Antibody variants against an AMP-binding enzyme C-terminal domain-containing protein

The target is an AMP-binding enzyme C-terminal domain-containing protein from Actinomycetota.

Target sequence: MVQDRGLCSLDEEGRVTYHGRIKDMLKVGGENVAAVEIEGFLSHHPAIQLAQVVSAPDNKYVEVPAAFIQLKEGMSSTENEIIEFCKGQLSSFKIPRYVRFVTEWPMSATKIQKIRLREQIAAEIRG

Starting heavy (HC) and light (LC) variable domains, each numbered sequentially: VH: QVHLQQSGAELMKPGASVKISCKATGYTFTIGTMEWVKQRPGHGLEWLGEILPKVGIAHYNEKFKGKATFTTDTSSNTAYMQLSSLTSEDSAVYYCSRSDFRKKFSYWGQGTSVTVSS VL: DIVMTQATPSIPVTPGESVSISCRSNKSLLDYLGDNELYWFLQRPGQSPRLLIFRASNRASGVPDRFSGSGSGTAFTLRISRVEAADVGIYFCLQDVSLPPTFGAGTKLELK

Folding the sequences together gives this model.
Amino acid sequence: MVQDRGLCSLDEEGRVTYHGRIKDMLKVGGENVAAVEIEGFLSHHPAIQLAQVVSAPDNKYVEVPAAFIQLKEGMSSTENEIIEFCKGQLSSFKIPRYVRFVTEWPMSATKIQKIRLREQIAAEIRG
Amino acid sequence: QVHLQQSGAELMKPGASVKISCKATGYTFTIGTMEWVKQRPGHGLEWLGEILPKVGIAHYNEKFKGKATFTTDTSSNTAYMQLSSLTSEDSAVYYCSRSDFRKKFSYWGQGTSVTVSS
Amino acid sequence: DIVMTQATPSIPVTPGESVSISCRSNKSLLDYLGDNELYWFLQRPGQSPRLLIFRASNRASGVPDRFSGSGSGTAFTLRISRVEAADVGIYFCLQDVSLPPTFGAGTKLELK
């Protein structure tokens, strides 16, 4: 089961009453943040088709959010545009430090492999 | 254009519970968080917590955990805060607040006075 | 919790004067994006708080340019030039760099 994109393939409908486990948690400077909080907010961005949020390593905060974004067909955006979209709407520790754009998701069967995204951003930061 | 309309003043007995509403208009209710703030004379302003209506996730100030419970009804664009086991310490004005683009705490409800008396 | 200190509880002022209101924190308010998460509010008698300044130095919509914010890290200032009668009230600072967001105790601006 991909528990959905935030929780099981579904977030903006049918699952309004969903109270399932929040499995993707980040700890940003000691603050607990569910990835779905950030992903749910980003789904309101007019250019975003799908966002997946993972933790990225940080020397000061231990973890910071990293957002991987698939844009809608024909749309464009930048890392800074996405970050600025979040400012004022999310608490500062929930705002993605890093934004990366993808055209293909790392998949296992029908499930997005967030571990691969986490590995990608961690390697970028080290390298 | 953003407007937050809170429910009216409440006079409550100790030990009871009260539920305060905050109806939002002029923006997409599920964007961003709804904040709750307590103001008592002599104690200033205290953040109670926040809820993200999109997914129903709340963060509470540890001081008020177990005292306050946040819910939302997205069909009516209304946020709720329930205060349980009321004592005189809960007598205060309670505000809901939300952000405008880039400006957190931009809009505030008019406040709901809760008075707990014996 | 981050402690926000407004050392001056009240400032008497004559209309037309300029005034500065101070706010200090016991920890840096700088976030990992390089913004200082410091906010200023005015609460006039009988009213809800009104956002004046967000992220230390940015004026909120409808706030006159005679209000300005400055500072970084742990020390912040709200400056009001040419104070008007409508500016009386209590000014609060707030940090939102970590949970729980915390307010200063307020500085009351009152006419002499």
């Amino acid at each position: 089961m991909v528990q959905d994109r935030g929780l099981c393939s579904l977030d903006e409908e049918g699952r309004v009453t969903y109270h399932g486990r929040i499995k993707d948690m980040l700890k940003v400077g000691g603050e607990n943040v569910a990835a779905v909080e950030i992903e749910g907010f980003l789904s309101h961005h007019p250019a975003i088709q799908l966002a997946q949020v993972v933790s990225a390593p940080d020397n000061k905060y231990v973890e910071v959010p990293a957002a991987f974004i698939q844009l809608k067909e024909g749309m464009s955006s930048t890392e800074n545009e996405i970050i600025e979209f979040c400012k004022g709407q999310l608490s500062s520790f929930k705002i993605p430090r890093y934004v990366r754009f993808v055209t293909e998701w790392p998949m296992s069967a029908t499930k997005i492999q967030k571990i691969r995204l986490r590995e990608q951003i961690a390697a970028e930061i080290r390298g | 254009q953003v407007h937050l309309q809170q429910s009216g003043a409440e006079l409550m007995k100790p030990g009871a519970s009260v539920k305060i509403s905050c109806k939002a208009t002029g923006y997409t209710f599920t964007i961003g968080t709804m904040e709750w703030v307590k103001q008592r004379p002599g104690h200033g302003l205290e953040w109670l917590g926040e809820i993200l209506p999109k997914v129903g996730i709340a963060h509470y100030n540890e001081k008020f955990k177990g005292k306050a419970t946040f819910t939302t009804d997205t069909s009516s664009n209304t946020a709720y805060m329930q205060l349980s086991s009321l004592t005189s310490e809960d007598s205060a004005v309670y505000y809901c607040s939300r952000s405008d683009f880039r400006k957190k705490f931009s809009y505030w409800g008019q406040g709901t006075s809760v008075t707990v008396s014996s | 919790d981050i402690v926000m200190t407004q050392a001056t509880p009240s400032i008497p002022v004559t209309p037309g004067e300029s005034v500065s209101i101070s706010c200090r924190s016991n920890k840096s308010l700088l976030d990992y994006l390089g913004d200082n998460e410091l906010y200023w509010f005015l609460q006039r008698p009988g009213q809800s708080p009104r956002l004046l300044i967000f992220r230390a130095s940015n004026r909120a919509s409808g706030v006159p340019d005679r209000f300005s914010g400055s500072g970084s890290g742990t020390a912040f200032t709200l400056r009001i030039s040419r104070v008007e009668a409508a500016d009386v009230g209590i000014y609060f600072c707030l940090q939102d760099v970590s949970l729980p967001p915390t307010f200063g105790a307020g500085t009351k601006l009152e006419l002499k």

All structures and substitution effects here come from computational prediction, not measurement.

What do HC Leu52 to Val and HC Ile57 to Val together mean for binding?

Prediction: A steep decline. Both original side chains lie against target Glu37, and the variant cannot be placed reliably on the target. Valines may be too short to reach that helix. The starting design remains the running best.

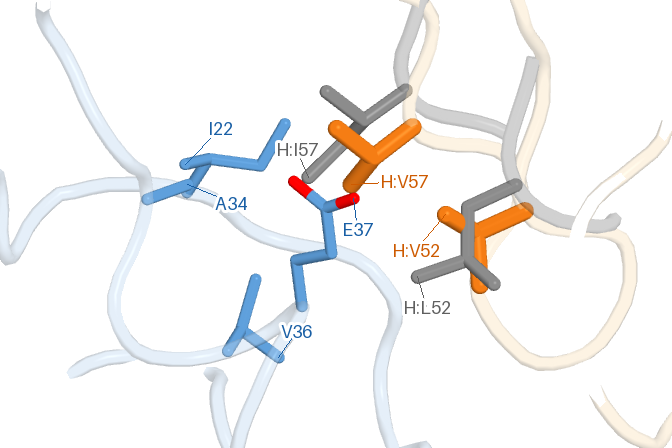
HC Leu52 to Val and Ile57 to Val near target Val36 and Glu37, with old side chains gray, new ones orange and target residues blue. The close-ups each come from a single predicted structure, whose polar contacts are dashed; the discussion ignores those that don't recur across predictions.

With HC Ile31 to Val and LC Leu30 to Tyr, is binding tightened or loosened?

Prediction: Greatly loosened, by the look of it. HC Ile31 rests on target His44, and the LC Leu30 backbone hydrogen-bonds to target Tyr61. No dependable complex emerges for the variant, and either substitution could be responsible.

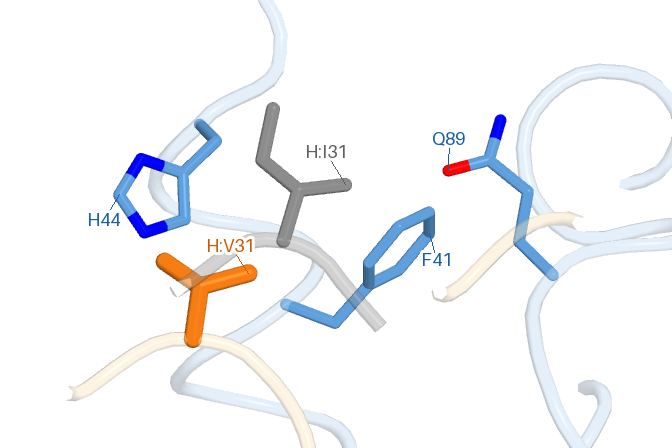
HC Ile31 to Val near target Phe41, His44 and Gln89.

Do HC Leu52 to Lys and HC Lys103 to Leu impair binding?

Prediction: Yes, severely. HC Lys103 only grazes target Gly88, whereas HC Leu52 leans on target Glu37. Lysine might seem suited to that glutamate, but nearby target Lys94 could repel it. The variant's placement is too uncertain to confirm this.

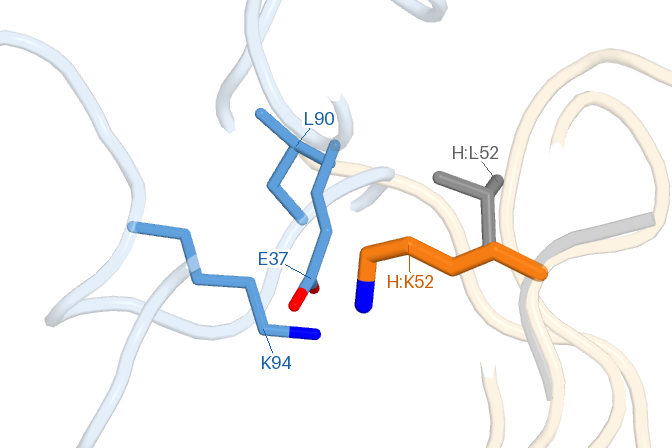
HC Leu52 to Lys, overlaid on the earlier pose, near target Glu37, Leu90 and Lys94.

Does the LC Leu33 to Ile variant bind better or worse than the running best?

Prediction: Much worse. The leucine nestles among target Ile83, Ile95 and Arg97, while isoleucine yields no trustworthy fit. The two are equal in size but branch differently, so shape probably matters here.

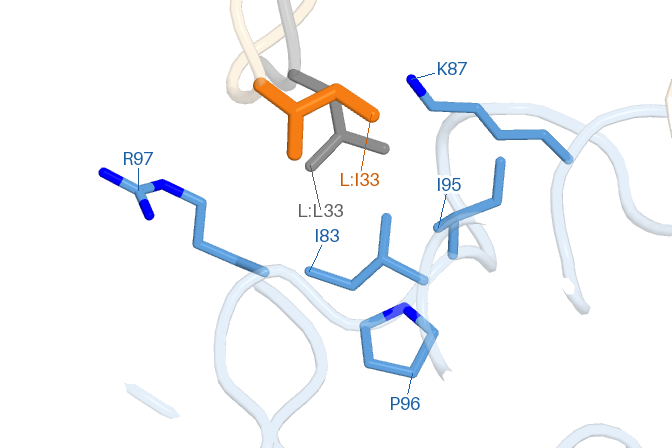
LC Leu33 to Ile near target Ile83, Ile95 and Arg97.

Is LC Glu37 to Tyr likely to make the binder stickier?

Prediction: No, likely far less sticky. The glutamate sits against target Ser92. The tyrosine's contacts are unresolved, but its ring may crowd that spot.

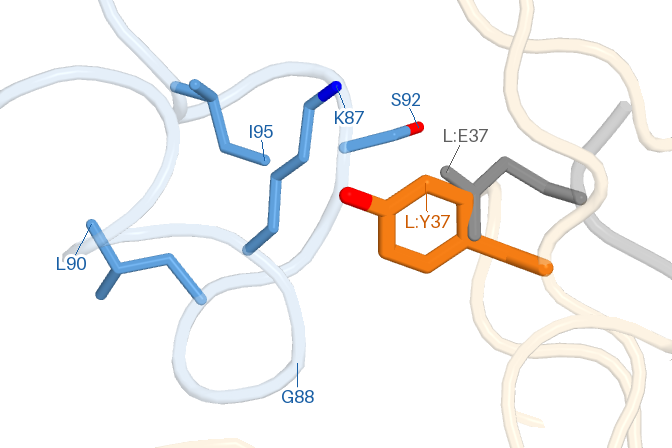
LC Glu37 to Tyr near target Lys87 and Ser92.

How do HC Thr30 to Lys and LC Leu33 to Lys change affinity?

Prediction: They probably lower it sharply, leaving no clear binding arrangement. HC Thr30 hydrogen-bonds to target His44, which lysine may disturb. LC Lys33 would bring positive charge to two target isoleucines and Arg97, a plausible mismatch.

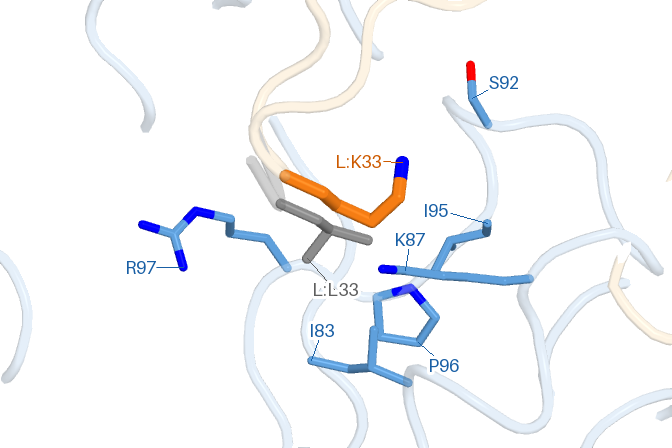
LC Leu33 to Lys near target Ile83, Ile95 and Arg97.

What is the binding consequence of HC Arg98 to Thr with LC Glu37 to Tyr?

Prediction: A large decline, with no reliable structure. HC Arg98 only brushes target Gln89. Tyrosine at the LC position facing target Ser92 is already damaging alone, so it could explain the loss.

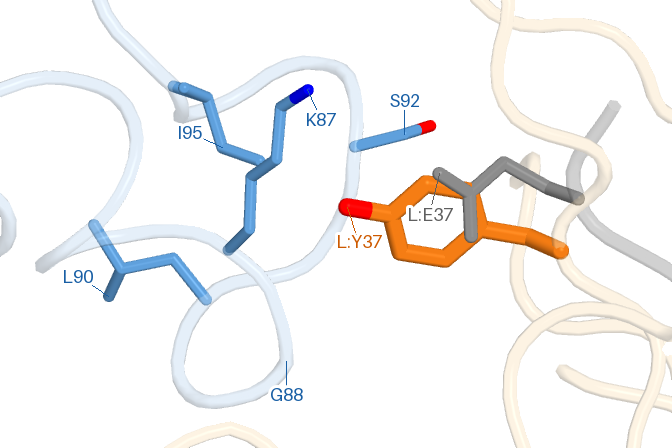
LC Glu37 to Tyr near target Gly88, Leu90 and Ser92.

With HC Ile57 to Ala and LC Arg55 to Asp, does binding tighten or loosen?

Prediction: It appears to loosen greatly. Alanine removes most of the side chain that meets target Glu37, and aspartate shortens the one lying along target Lys87. The new contacts are uncertain, but offering that lysine an opposite charge does not rescue the pair.

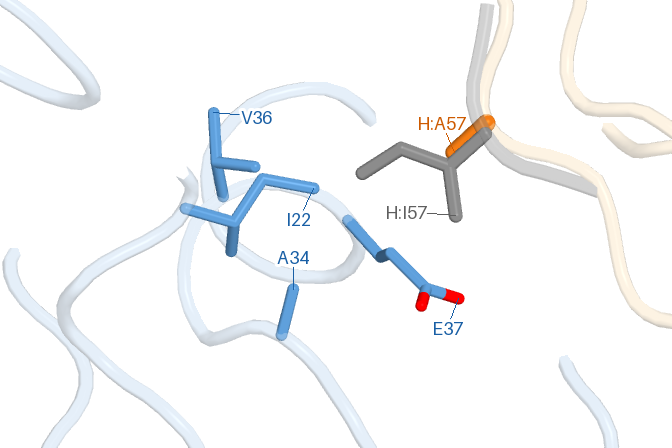
HC Ile57 to Ala, overlaid on the earlier pose, near target Val36 and Glu37.

Do HC Ser99 to Gly and LC Leu99 to Glu impair binding?

Prediction: No, they improve it greatly, and both enter the running best. Glycine gives up serine's hydrogen bond to the target Gly88 backbone. LC Glu99 keeps a backbone hydrogen bond to target Glu31 and contact with target Phe93, but brings like charge near Glu31.

These local changes do not explain the gain. New hydrogen bonds from HC Arg98 to target Gln89 and LC Ser98 to target Glu31 suggest that the loops settle differently.

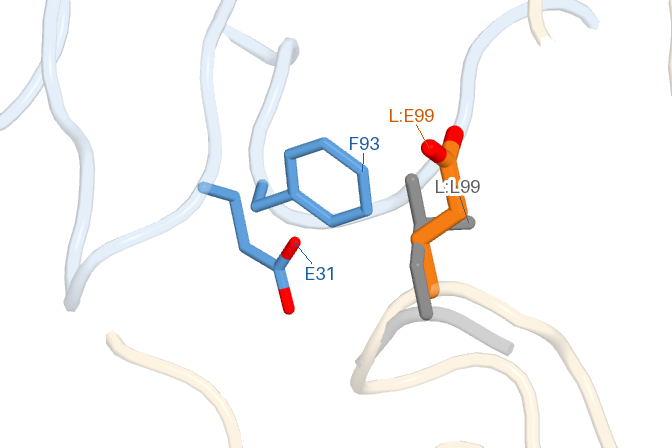
LC Leu99 to Glu near target Glu31 and Phe93.

Would a variant with LC Asp31 to Ser and LC Asp96 to Glu bind better or worse than the running best?

Prediction: Better, and both are carried forward. LC Ser31 lets go of target Ser92. The longer LC Glu96 keeps its backbone hydrogen bond to that serine, adds one to the serine's backbone, and presses against target Ser91 and Ser92. HC Glu50 also gains a hydrogen bond to target Ser91. Extra reach may help, though neither substitution is tested alone.

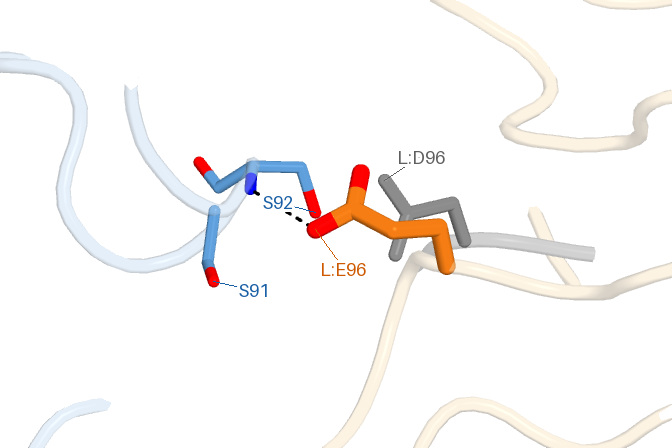
LC Asp96 to Glu near target Ser91 and Ser92.

Are HC Phe101 to Trp and LC Tyr32 to Gln likely to make the binder stickier?

Prediction: No, likely less sticky. The tryptophan gains a hydrogen bond to the target Glu84 backbone. Glutamine, however, loses tyrosine's packing against target Ile95 and Arg97 and its bond to the target Phe93 backbone. It probably fills this largely hydrophobic site less well.

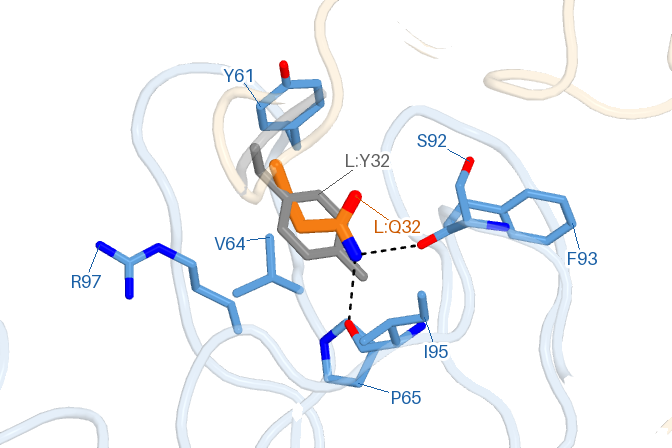
LC Tyr32 to Gln near target Tyr61, Phe93, Ile95 and Arg97.

How does LC Glu99 to Trp change affinity?

Prediction: It probably leaves it unchanged, so glutamate stays. Tryptophan removes the like-charge pairing, spreads over target Glu31, Ser91, Phe93 and Lys94, and hydrogen-bonds to Ser91. Yet HC His59 loses its hold on target Lys94, and LC Ser98 its bond to target Glu31, perhaps cancelling those gains.

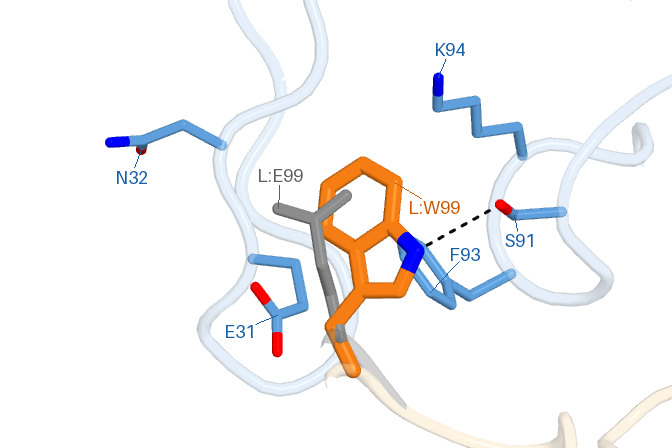
LC Glu99 to Trp near target Glu31, Ser91, Phe93 and Lys94.

What does HC Ile31 to Phe mean for binding?

Prediction: Improvement. Isoleucine reaches only target His44, whereas phenylalanine also meets target Phe41, Phe85 and Gln89. Its broad ring likely suits this aromatic patch. HC Thr33 and Asp100 add hydrogen bonds to target Gln89, and the substitution joins the running best.

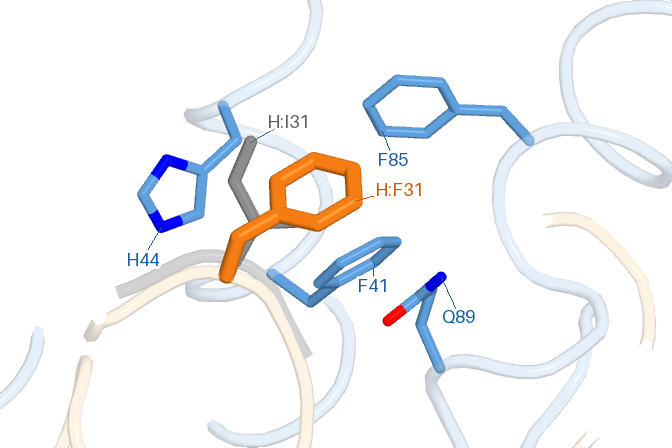
HC Ile31 to Phe near target Phe41, His44, Phe85 and Gln89.

With HC Phe31 to His and LC Tyr32 to Trp, is binding tightened or loosened?

Prediction: Loosened, it seems. The smaller, more polar histidine retains only target His44. Tryptophan reaches target Val28 but forfeits packing against Ile95 and hydrogen bonds to the Ser92 and Phe93 backbones. Losses at either site could account for the drop.

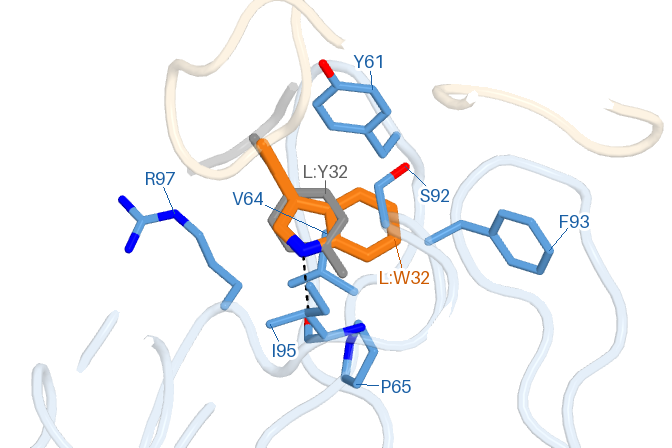
LC Tyr32 to Trp near target Tyr61, Ser92, Phe93 and Ile95.

Do HC Phe101 to Ile and HC Arg102 to Lys impair binding?

Prediction: No, it is left about intact, though neither is adopted. Isoleucine loses the ring's contact with target Glu84. Lysine preserves the salt bridge to that glutamate and the backbone hydrogen bond to target Lys87, which may be what matters most here.

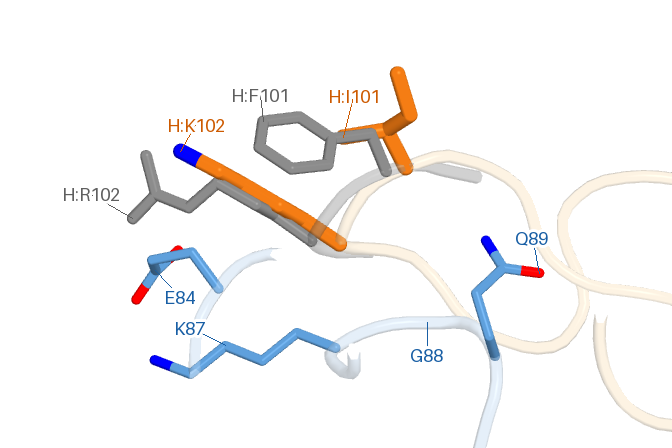
HC Phe101 to Ile and Arg102 to Lys near target Glu84 and Lys87.

Does HC Ala58 to Met with LC Arg55 to His bind better or worse than the running best?

Prediction: Neither; it is about the same, and the pair is not kept. HC position 58 has no lasting target contact in either form. Histidine drops arginine's contact with target Lys87, suggesting that this contact is dispensable.

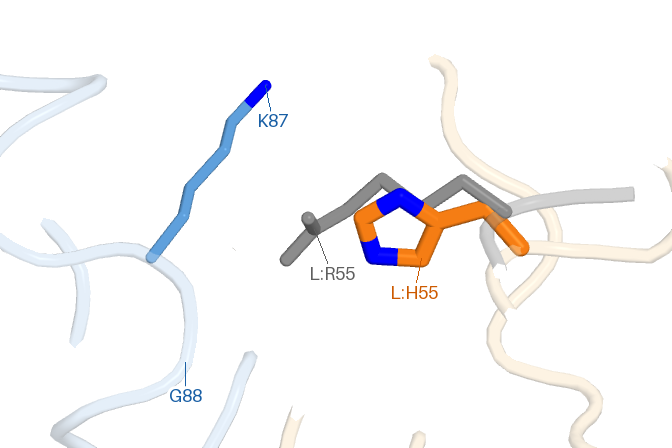
LC Arg55 to His near target Lys87 and Gly88.

The overall best design carries HC Ile31 to Phe, HC Ser99 to Gly, LC Asp31 to Ser, LC Asp96 to Glu and LC Leu99 to Glu. It is predicted to bind far better than the start, with a confidently modelled interface.

Final sequence: VH: QVHLQQSGAELMKPGASVKISCKATGYTFTFGTMEWVKQRPGHGLEWLGEILPKVGIAHYNEKFKGKATFTTDTSSNTAYMQLSSLTSEDSAVYYCSRGDFRKKFSYWGQGTSVTVSS VL: DIVMTQATPSIPVTPGESVSISCRSNKSLLSYLGDNELYWFLQRPGQSPRLLIFRASNRASGVPDRFSGSGSGTAFTLRISRVEAADVGIYFCLQEVSEPPTFGAGTKLELK

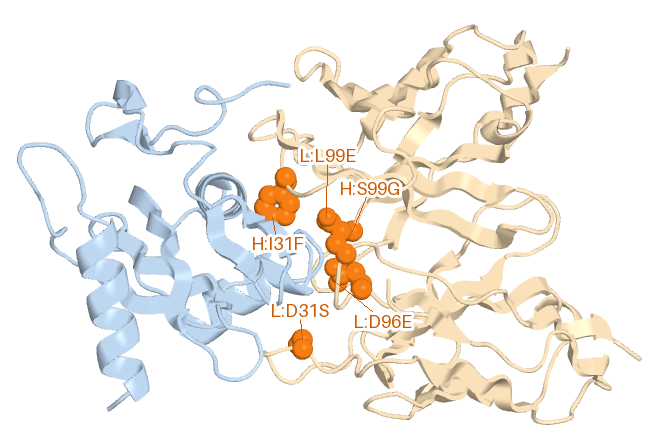
The final complex, with the target pale blue, the binder pale orange and side chains that differ from the start as orange spheres.

The predictions favor two aromatic anchors: phenylalanine at HC 31 against target Phe41, His44 and Phe85, and tyrosine at LC 32, which combines broad packing with hydrogen bonds to the target backbone at Ser92, Phe93 and Ile95. They also favor leucine at LC 33 and, on evidence from paired substitutions, keeping HC Leu52 and Ile57 against target Glu37.

Around these anchors, the favored design sets LC Glu37 and Glu96 against target Ser92 and has salt bridges from HC Glu50 to target Lys94, LC Asp35 to target Lys87, and a positive HC 102 to target Glu84. HC Gly99 and LC Glu99 are favored as a pair, although tryptophan serves about as well at LC 99.

The predictions argue against isoleucine at LC 33 and tyrosine at LC 37. Less directly, they discourage replacing LC Tyr32, shrinking HC 31, 52 or 57, and putting lysine at HC 52 or LC 33.